Scientist: What are we looking at, and how does the starting design sit on its target?

Colleague: The target is a kinase from Brevibacillus, possibly just one domain of it, and the binder is an 82-residue minibinder. All the structures here, and every gain, loss or tie, are calculated rather than measured.

Scientist: Here are the two chains, each numbered from its first residue.
Target sequence: MSIWKTGDLVRVSYKTGEYVTEVLEDHGDKLLVKVLAVLKYPTQGDLHNPYEVDVPLFHQRPALSYQEKIMVPSQTVIRYGGAVPDYKESVQTALEREMDKLRKMVTWAQRCLDELEALRKETFTNNG
Starting design: MSPAARYLLEVISNFMEDEFEGRPDVPERIFERAERQLLRAAEKVLADASEEDRRWGRRLIRRLIRLMRRGGGDWREFLRAQ

Structure prediction before any mutation:
Amino acid sequence: MSIWKTGDLVRVSYKTGEYVTEVLEDHGDKLLVKVLAVLKYPTQGDLHNPYEVDVPLFHQRPALSYQEKIMVPSQTVIRYGGAVPDYKESVQTALEREMDKLRKMVTWAQRCLDELEALRKETFTNNG
Amino acid sequence: MSPAARYLLEVISNFMEDEFEGRPDVPERIFERAERQLLRAAEKVLADASEEDRRWGRRLIRRLIRLMRRGGGDWREFLRAQ
């Protein structure tokens, strides 16, 4: 499905966010699309230094706006066959999901640290 | 150009790519957010630089965001000209 028509619904990725969009223009290797809903909230921070906290700019990255136009590579889009969610509800849901994911990662990381602390004590306090 | 000023241009370039690439119709809130974040980054990157460089950095960022607000700018060309 290399040919898209105006009005087609597609799922697109844009700078780590994912969106339901409507095709406006097919430019061949790129599509001009219009944002209808948010499926995945964008990743925060410096995309050029993933997972680094000590960066000169830790970027606050909001989702794209309702009906905002973006130009995306044609080969990165997937036909969207489902219902289009309400934009405001979709942003809220995507944001909550991203926050929940990050909270779980923080908990997991703390658990890993707890285990390493215990192992460190076994390794370094044998004589002491 | 000082090493800190050159590094600031790299930081700005990466941010502009991440925030503005392929976005022809950016809402005003995004420009306000971008300017605020970039000015904070400049303050950090140029903390030990001359007052002249610090003023240059703030002026550069304000000019860049003004260019973007007017809908006209190739920000890559703007940064390259610095």

Colleague: In the model, the binder meets the target through two helices and the loop between them. On helix 1, Tyr7, Val11 and Phe15 lie against the target's Pro56, Leu57 and His59, while Asp18 and Glu19 reach His48 and His59. In the loop, Arg23 pairs with the target's Glu68, and Gly22 bonds backbone to backbone with Met71. On helix 2, Arg33 and Gln37 hold Gln60, and Lys44 bonds to the backbone of Val55. Helix 3 stays away from the target. This design is the parent sequence for the first trial.

Scientist: That trial is Arg23Leu, in the loop. What happens when a charged side chain becomes a greasy one?

Colleague: Predicted binding is much weaker, so the parent sequence stands. Arg23 rests on the target's Tyr14 and Leu64 and forms a salt bridge with Glu68. Leu23 keeps only Tyr14. Nearby backbone bonds from Asp18, Glu21 and Gly22 also vanish. Losing the positive charge opposite Glu68 is a likely cause.

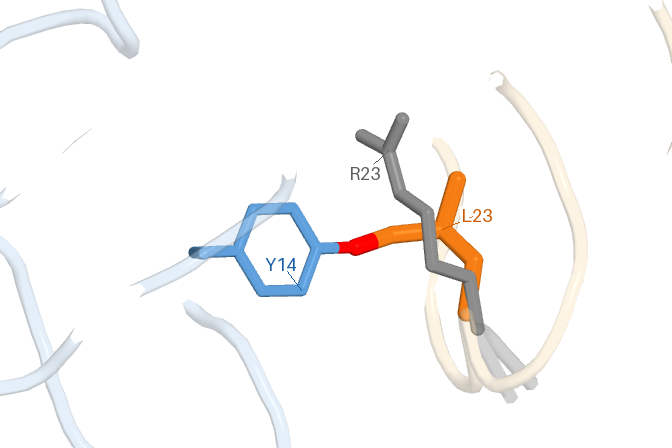
Close-up of Arg23Leu, with the old binder laid onto the new pose: old side chain gray, new one orange, the target's Tyr14 blue. Only one of the repeated predictions is pictured each time, with dashes for its possible hydrogen bonds; some don't hold up in repeat predictions, and the text doesn't count them.

Scientist: Next is Tyr7Trp, near the start of helix 1. Does a larger aromatic ring matter?

Colleague: It makes no real difference to predicted affinity, and Tyr7 stays. Either ring lies against the target's Pro56, so the swap probably trades one good aromatic contact for another.

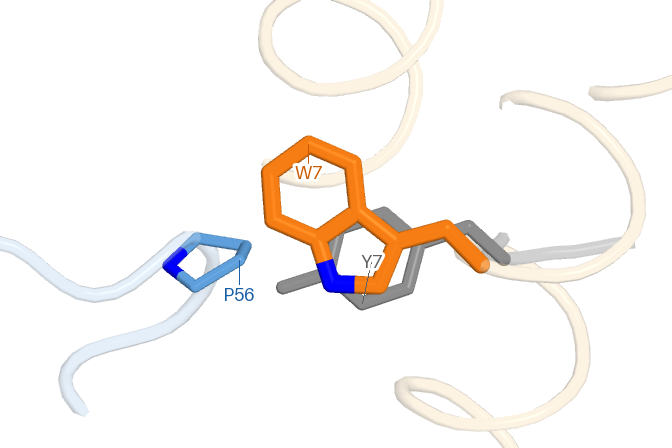
Close-up of Tyr7Trp beside the target's Pro56.

Scientist: Then Pro27Glu, where the loop runs into helix 2. It brings in a negative charge.

Colleague: The prediction calls it a tie, and Pro27 is kept. Proline only grazes the target's Ser65 and Glu68. Glutamate gains a hydrogen bond to Ser65, but it also puts a negative charge near Glu68, which may cancel the benefit.

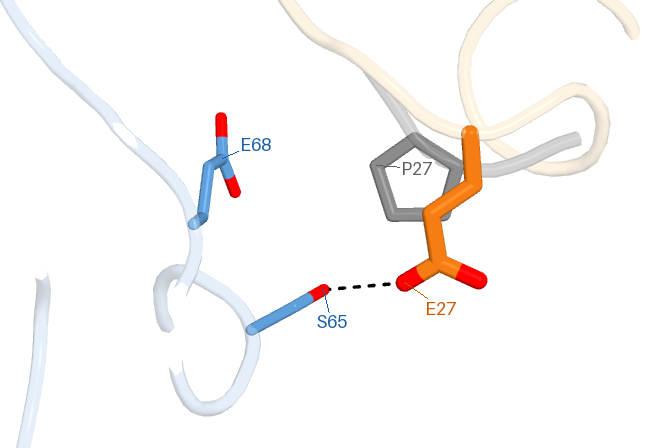
Close-up of Pro27Glu with the target's Ser65 and Glu68.

Scientist: Asp25Asn, also in the loop, removes a charge and barely changes the size.

Colleague: Predicted affinity holds level, so the parent sequence is unchanged. Both side chains have only marginal contact with the target's Glu68 and Lys69. One of those is negative and the other positive, so the charge at 25 may have little net effect.

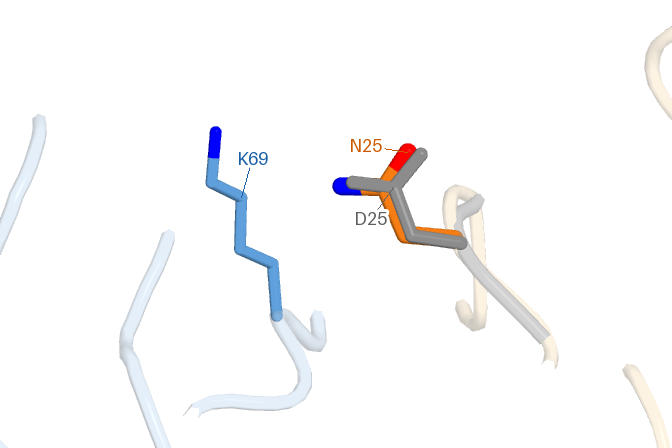
Close-up of Asp25Asn with the target's Lys69.

Scientist: Back to position 23, with Arg23Trp. Could a broad aromatic surface replace the arginine?

Colleague: It comes out far behind in the prediction and is dropped. Trp23 keeps Tyr14 and Leu64 and adds Lys15, all on the target, so there is no shortage of contact. What it lacks is the salt bridge to Glu68. The binder's Arg29 picks up a salt bridge there instead, yet the design still falls well short. Charge at position 23 itself seems to matter.

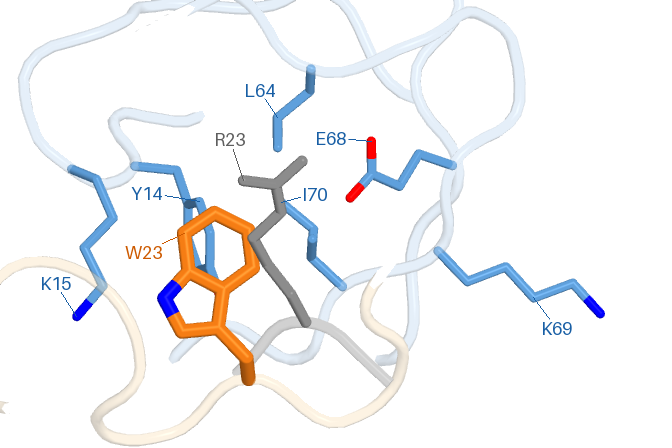
Close-up of Arg23Trp with the target's Tyr14, Lys15, Leu64, Glu68, Lys69 and Ile70.

Scientist: And Arg23Tyr, which is aromatic but carries a hydroxyl?

Colleague: This is expected to hurt badly too, so Arg23 remains. Tyr23 hydrogen-bonds to the target's Glu68 and touches Leu64 and Ile70, but it loses Tyr14. A neutral hydrogen bond is probably a poor stand-in for a full positive charge facing a glutamate.

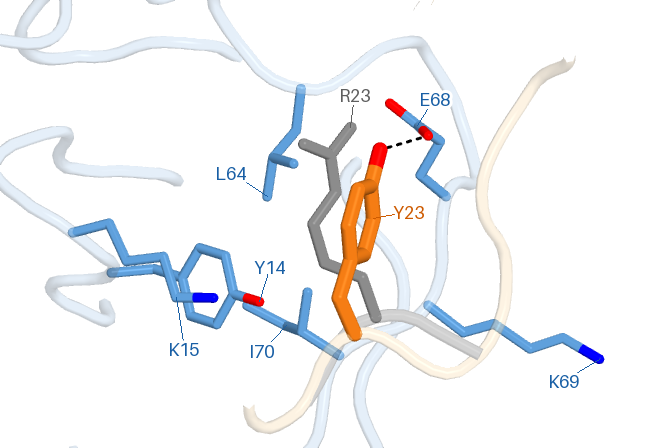
Close-up of Arg23Tyr with the target's Tyr14, Lys15, Leu64, Glu68, Lys69 and Ile70.

Scientist: Val26Pro is next, in the same loop. Proline limits how a backbone can bend.

Colleague: Predicted binding is stronger, and Pro26 is carried forward into the new parent sequence. The contacts don't explain it: valine and proline alike only skim the target's Glu68. One possible reason is that proline stiffens the loop in a shape that already suits binding.

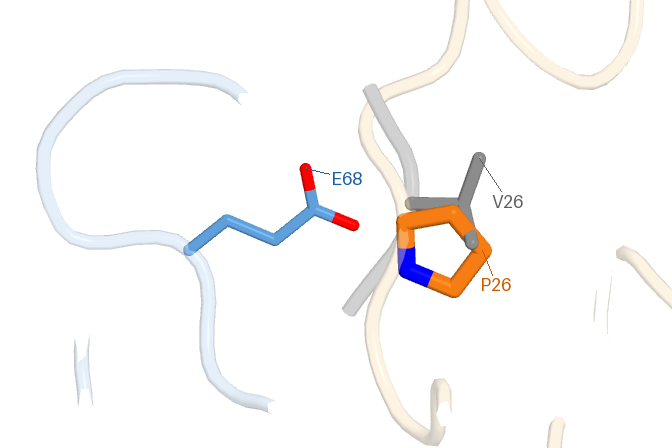
Close-up of Val26Pro with the target's Glu68.

Scientist: With Pro26 in place, Asp25Asn is tried again. Does the new neighbor change the answer?

Colleague: No, the two are predicted to bind about equally well, and Asp25 stays. Before and after, the residue has only a faint contact with the target's Glu68, which leaves little for the mutation to alter.

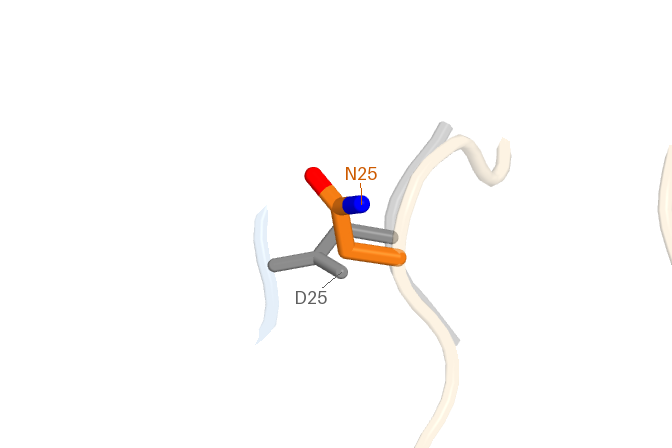
Close-up of Asp25Asn in the parent with Pro26; no target residue is close enough to be drawn.

Scientist: Now helix 2, with Gln37Thr. That is a shorter side chain, still polar.

Colleague: Predicted affinity is essentially unmoved, so Gln37 is retained. Its side chain bonds to the backbone of the target's Gln60 and rests on Leu57 and Gln60. Thr37 gives all that up and touches His59 instead. Asp18 also loses its backbone bond to the target's Arg61. The contacts alone would suggest a cost, and they don't show why none appears.

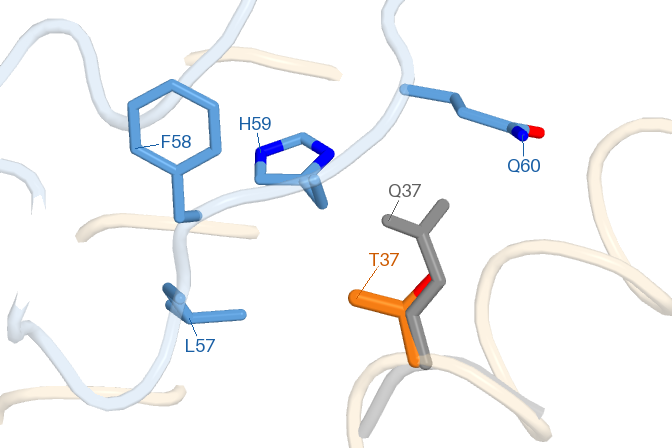
Close-up of Gln37Thr with the target's Leu57, Phe58, His59 and Gln60.

Scientist: Phe20Gly sits at the end of helix 1 and strips away a whole aromatic ring.

Colleague: It is expected to hurt a great deal, and Phe20 stays. Phe20 hardly meets the target, with only a brush against Tyr14, and the mutant even gains polar contacts through Glu17 and Asp18. The damage may therefore lie within the binder: glycine removes a large hydrophobic side chain and tends to loosen a helix.

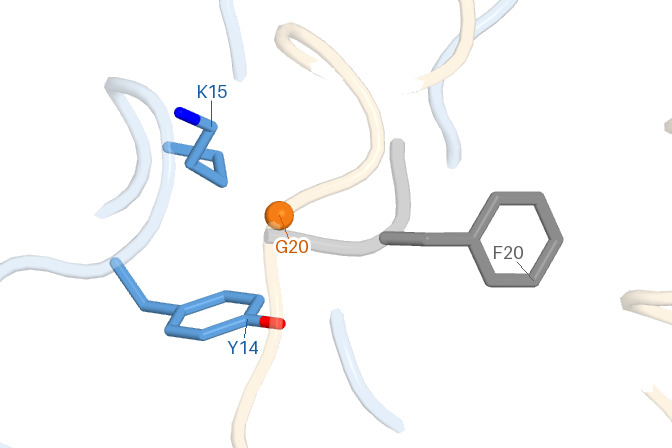
Close-up of Phe20Gly, with the old binder laid onto the new pose and the target's Tyr14 and Lys15.

Scientist: Phe15Tyr, in the middle of helix 1, adds just a hydroxyl.

Colleague: Nothing separates the two in the prediction, so phenylalanine is kept. Both rings lie against the target's Leu57 and His59. Lys44 drops its contacts with Val55 and Pro56, while Asp18 gains a bond to the backbone of Leu47, with no clear net effect.

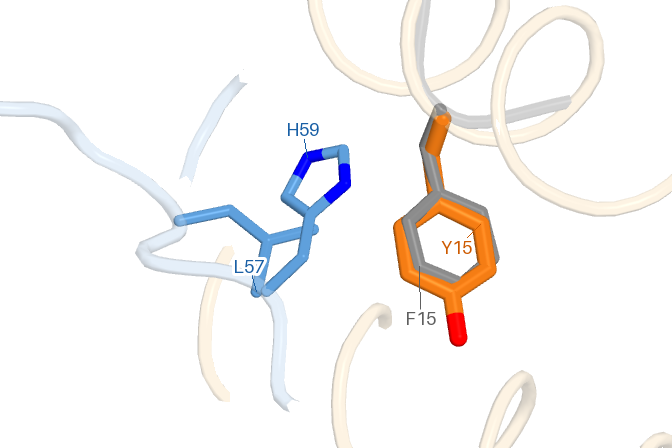
Close-up of Phe15Tyr with the target's Leu57 and His59.

Scientist: Position 37 again, this time Gln37Phe: large, aromatic and nonpolar.

Colleague: Predicted binding is weaker, and the parent sequence keeps Gln37. Phe37 still covers the target's Leu57 and Gln60 but loses the bond to Gln60's backbone. Threonine lost that bond too without a penalty, so the bulky, nonpolar ring itself may be the poorer fit.

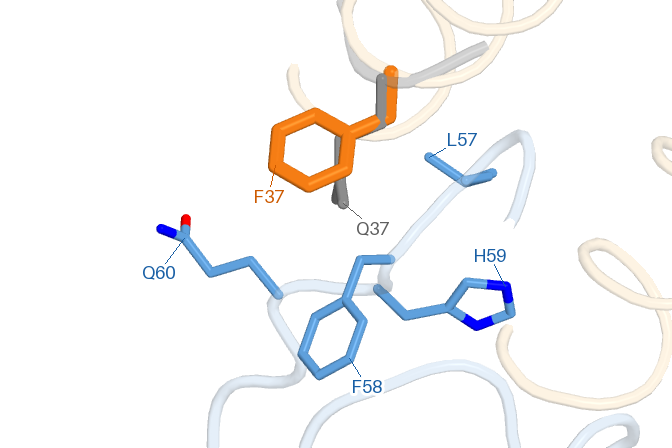
Close-up of Gln37Phe with the target's Leu57, Phe58, His59 and Gln60.

Scientist: Pro27Tyr puts a big aromatic where glutamate was tried earlier.

Colleague: It comes out behind in the prediction, so Pro27 stays. That happens despite added contact: Tyr27 lies on the target's Ser65, and its side chain bonds to the backbone of Tyr66. The contacts don't account for the loss, though the extra bulk could be a burden here.

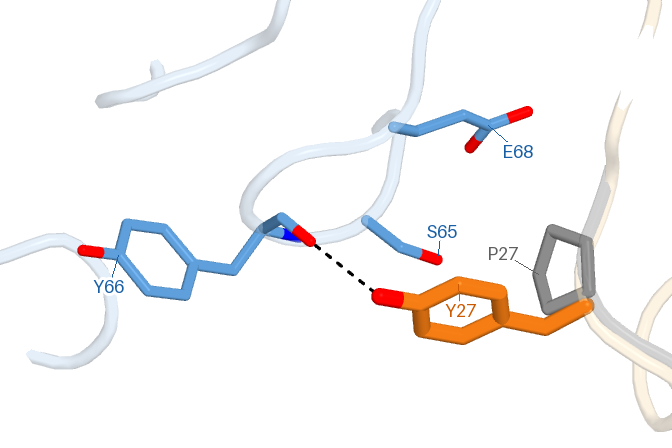
Close-up of Pro27Tyr with the target's Ser65, Tyr66 and Glu68.

Scientist: Glu21Arg flips a charge at the start of the loop.

Colleague: Predicted affinity decreases, and the mutation is not kept. Residue 21 holds the target's Tyr14 through its own backbone, and that bond survives. The side chain, however, turns from negative to positive in the neighborhood of the target's Lys15, and repulsion there is a plausible cost.

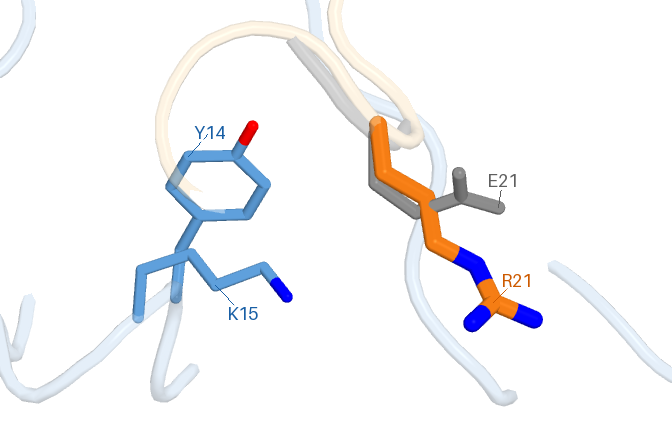
Close-up of Glu21Arg with the target's Tyr14 and Lys15.

Scientist: Pro24Leu swaps a rigid loop residue for a flexible, greasy one.

Colleague: It comes out ahead in the prediction, and Leu24 joins Pro26 in the parent sequence. Pro24 only skirts the target's Leu32, Lys69, Ile70 and Met71. Leu24 settles firmly against all four and forms a backbone-to-backbone bond with Lys69. Asp25 now bonds to Lys69's backbone too, though it also sits near the negative Glu68. Better hydrophobic cover probably contributes.

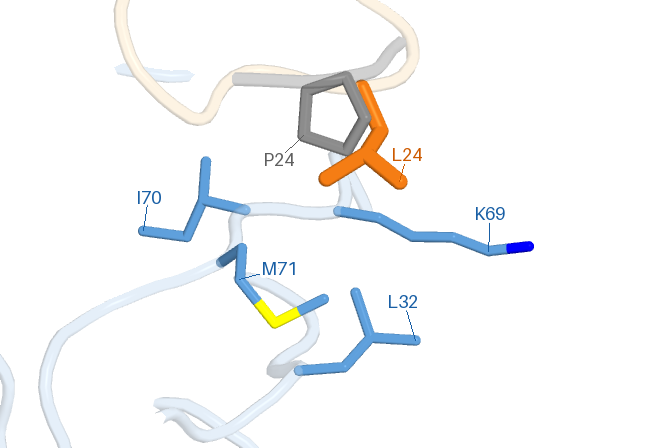
Close-up of Pro24Leu with the target's Leu32, Lys69, Ile70 and Met71.

Scientist: Phe15Tyr returns, now with Leu24 present. Does the hydroxyl matter in this setting?

Colleague: It is predicted to be neutral once more, and Phe15 remains. The contacts with the target's Leu57 and His59 are the same for both rings, so the hydroxyl appears to add nothing.

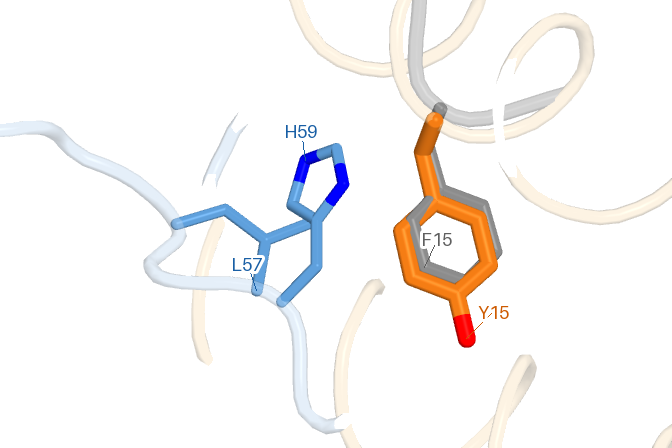
Close-up of Phe15Tyr in the parent with Leu24, showing the target's Leu57 and His59.

Scientist: And Leu60Val, out on helix 3?

Colleague: Predicted binding does not shift, so Leu60 stays. Neither side chain has a lasting contact with the target, and the two are similar in size and character.

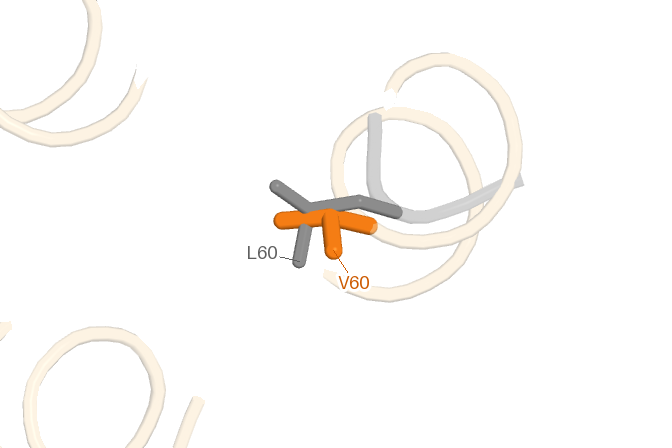
Close-up of Leu60Val; no target residue is close enough to be drawn.

Scientist: So where does the parent sequence end up?

Colleague: The best design is the start plus Val26Pro and Pro24Leu, and its predicted binding is far stronger than the starting design's.
Final design: MSPAARYLLEVISNFMEDEFEGRLDPPERIFERAERQLLRAAEKVLADASEEDRRWGRRLIRRLIRLMRRGGGDWREFLRAQ

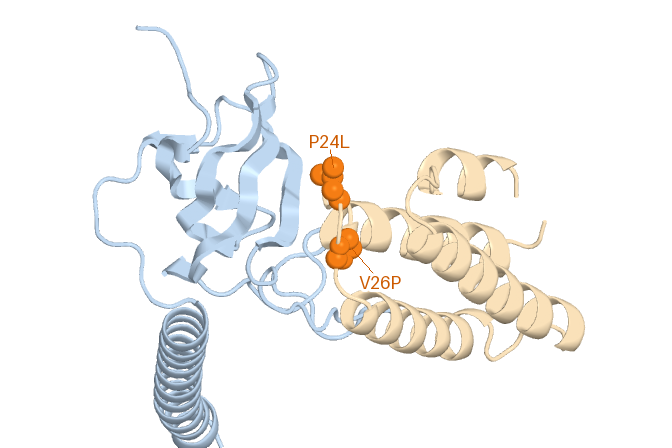
The whole final complex, target pale blue and binder pale orange, with the side chains that differ from the start as orange spheres.

Scientist: What does this target want from a binder?

Colleague: The predictions favor a loop that fits closely along the target's strand from Glu68 to Met71. Position 23 favors arginine: leucine, tryptophan and tyrosine are all predicted to be much worse, even when they keep good contact. Position 24 favors leucine over proline, covering Leu32, Ile70 and Met71. Position 26 favors proline over valine, for reasons the contacts leave open.

On the helices, positions 7 and 15 carry aromatic rings against Pro56, Leu57 and His59, and the choice of ring seems to matter little. Position 37 accepts glutamine or threonine but not phenylalanine. Phe20 is worth keeping over glycine, although it scarcely touches the target.

The things to avoid are a positive side chain at 21, a bulky aromatic at 27, and the assumption that more contacts guarantee a better prediction; Arg23Trp and Pro27Tyr both argue against that. One question stays open: Asp25Asn is neutral in both trials, but neither includes Leu24, which comes with closer contact between Asp25 and the target.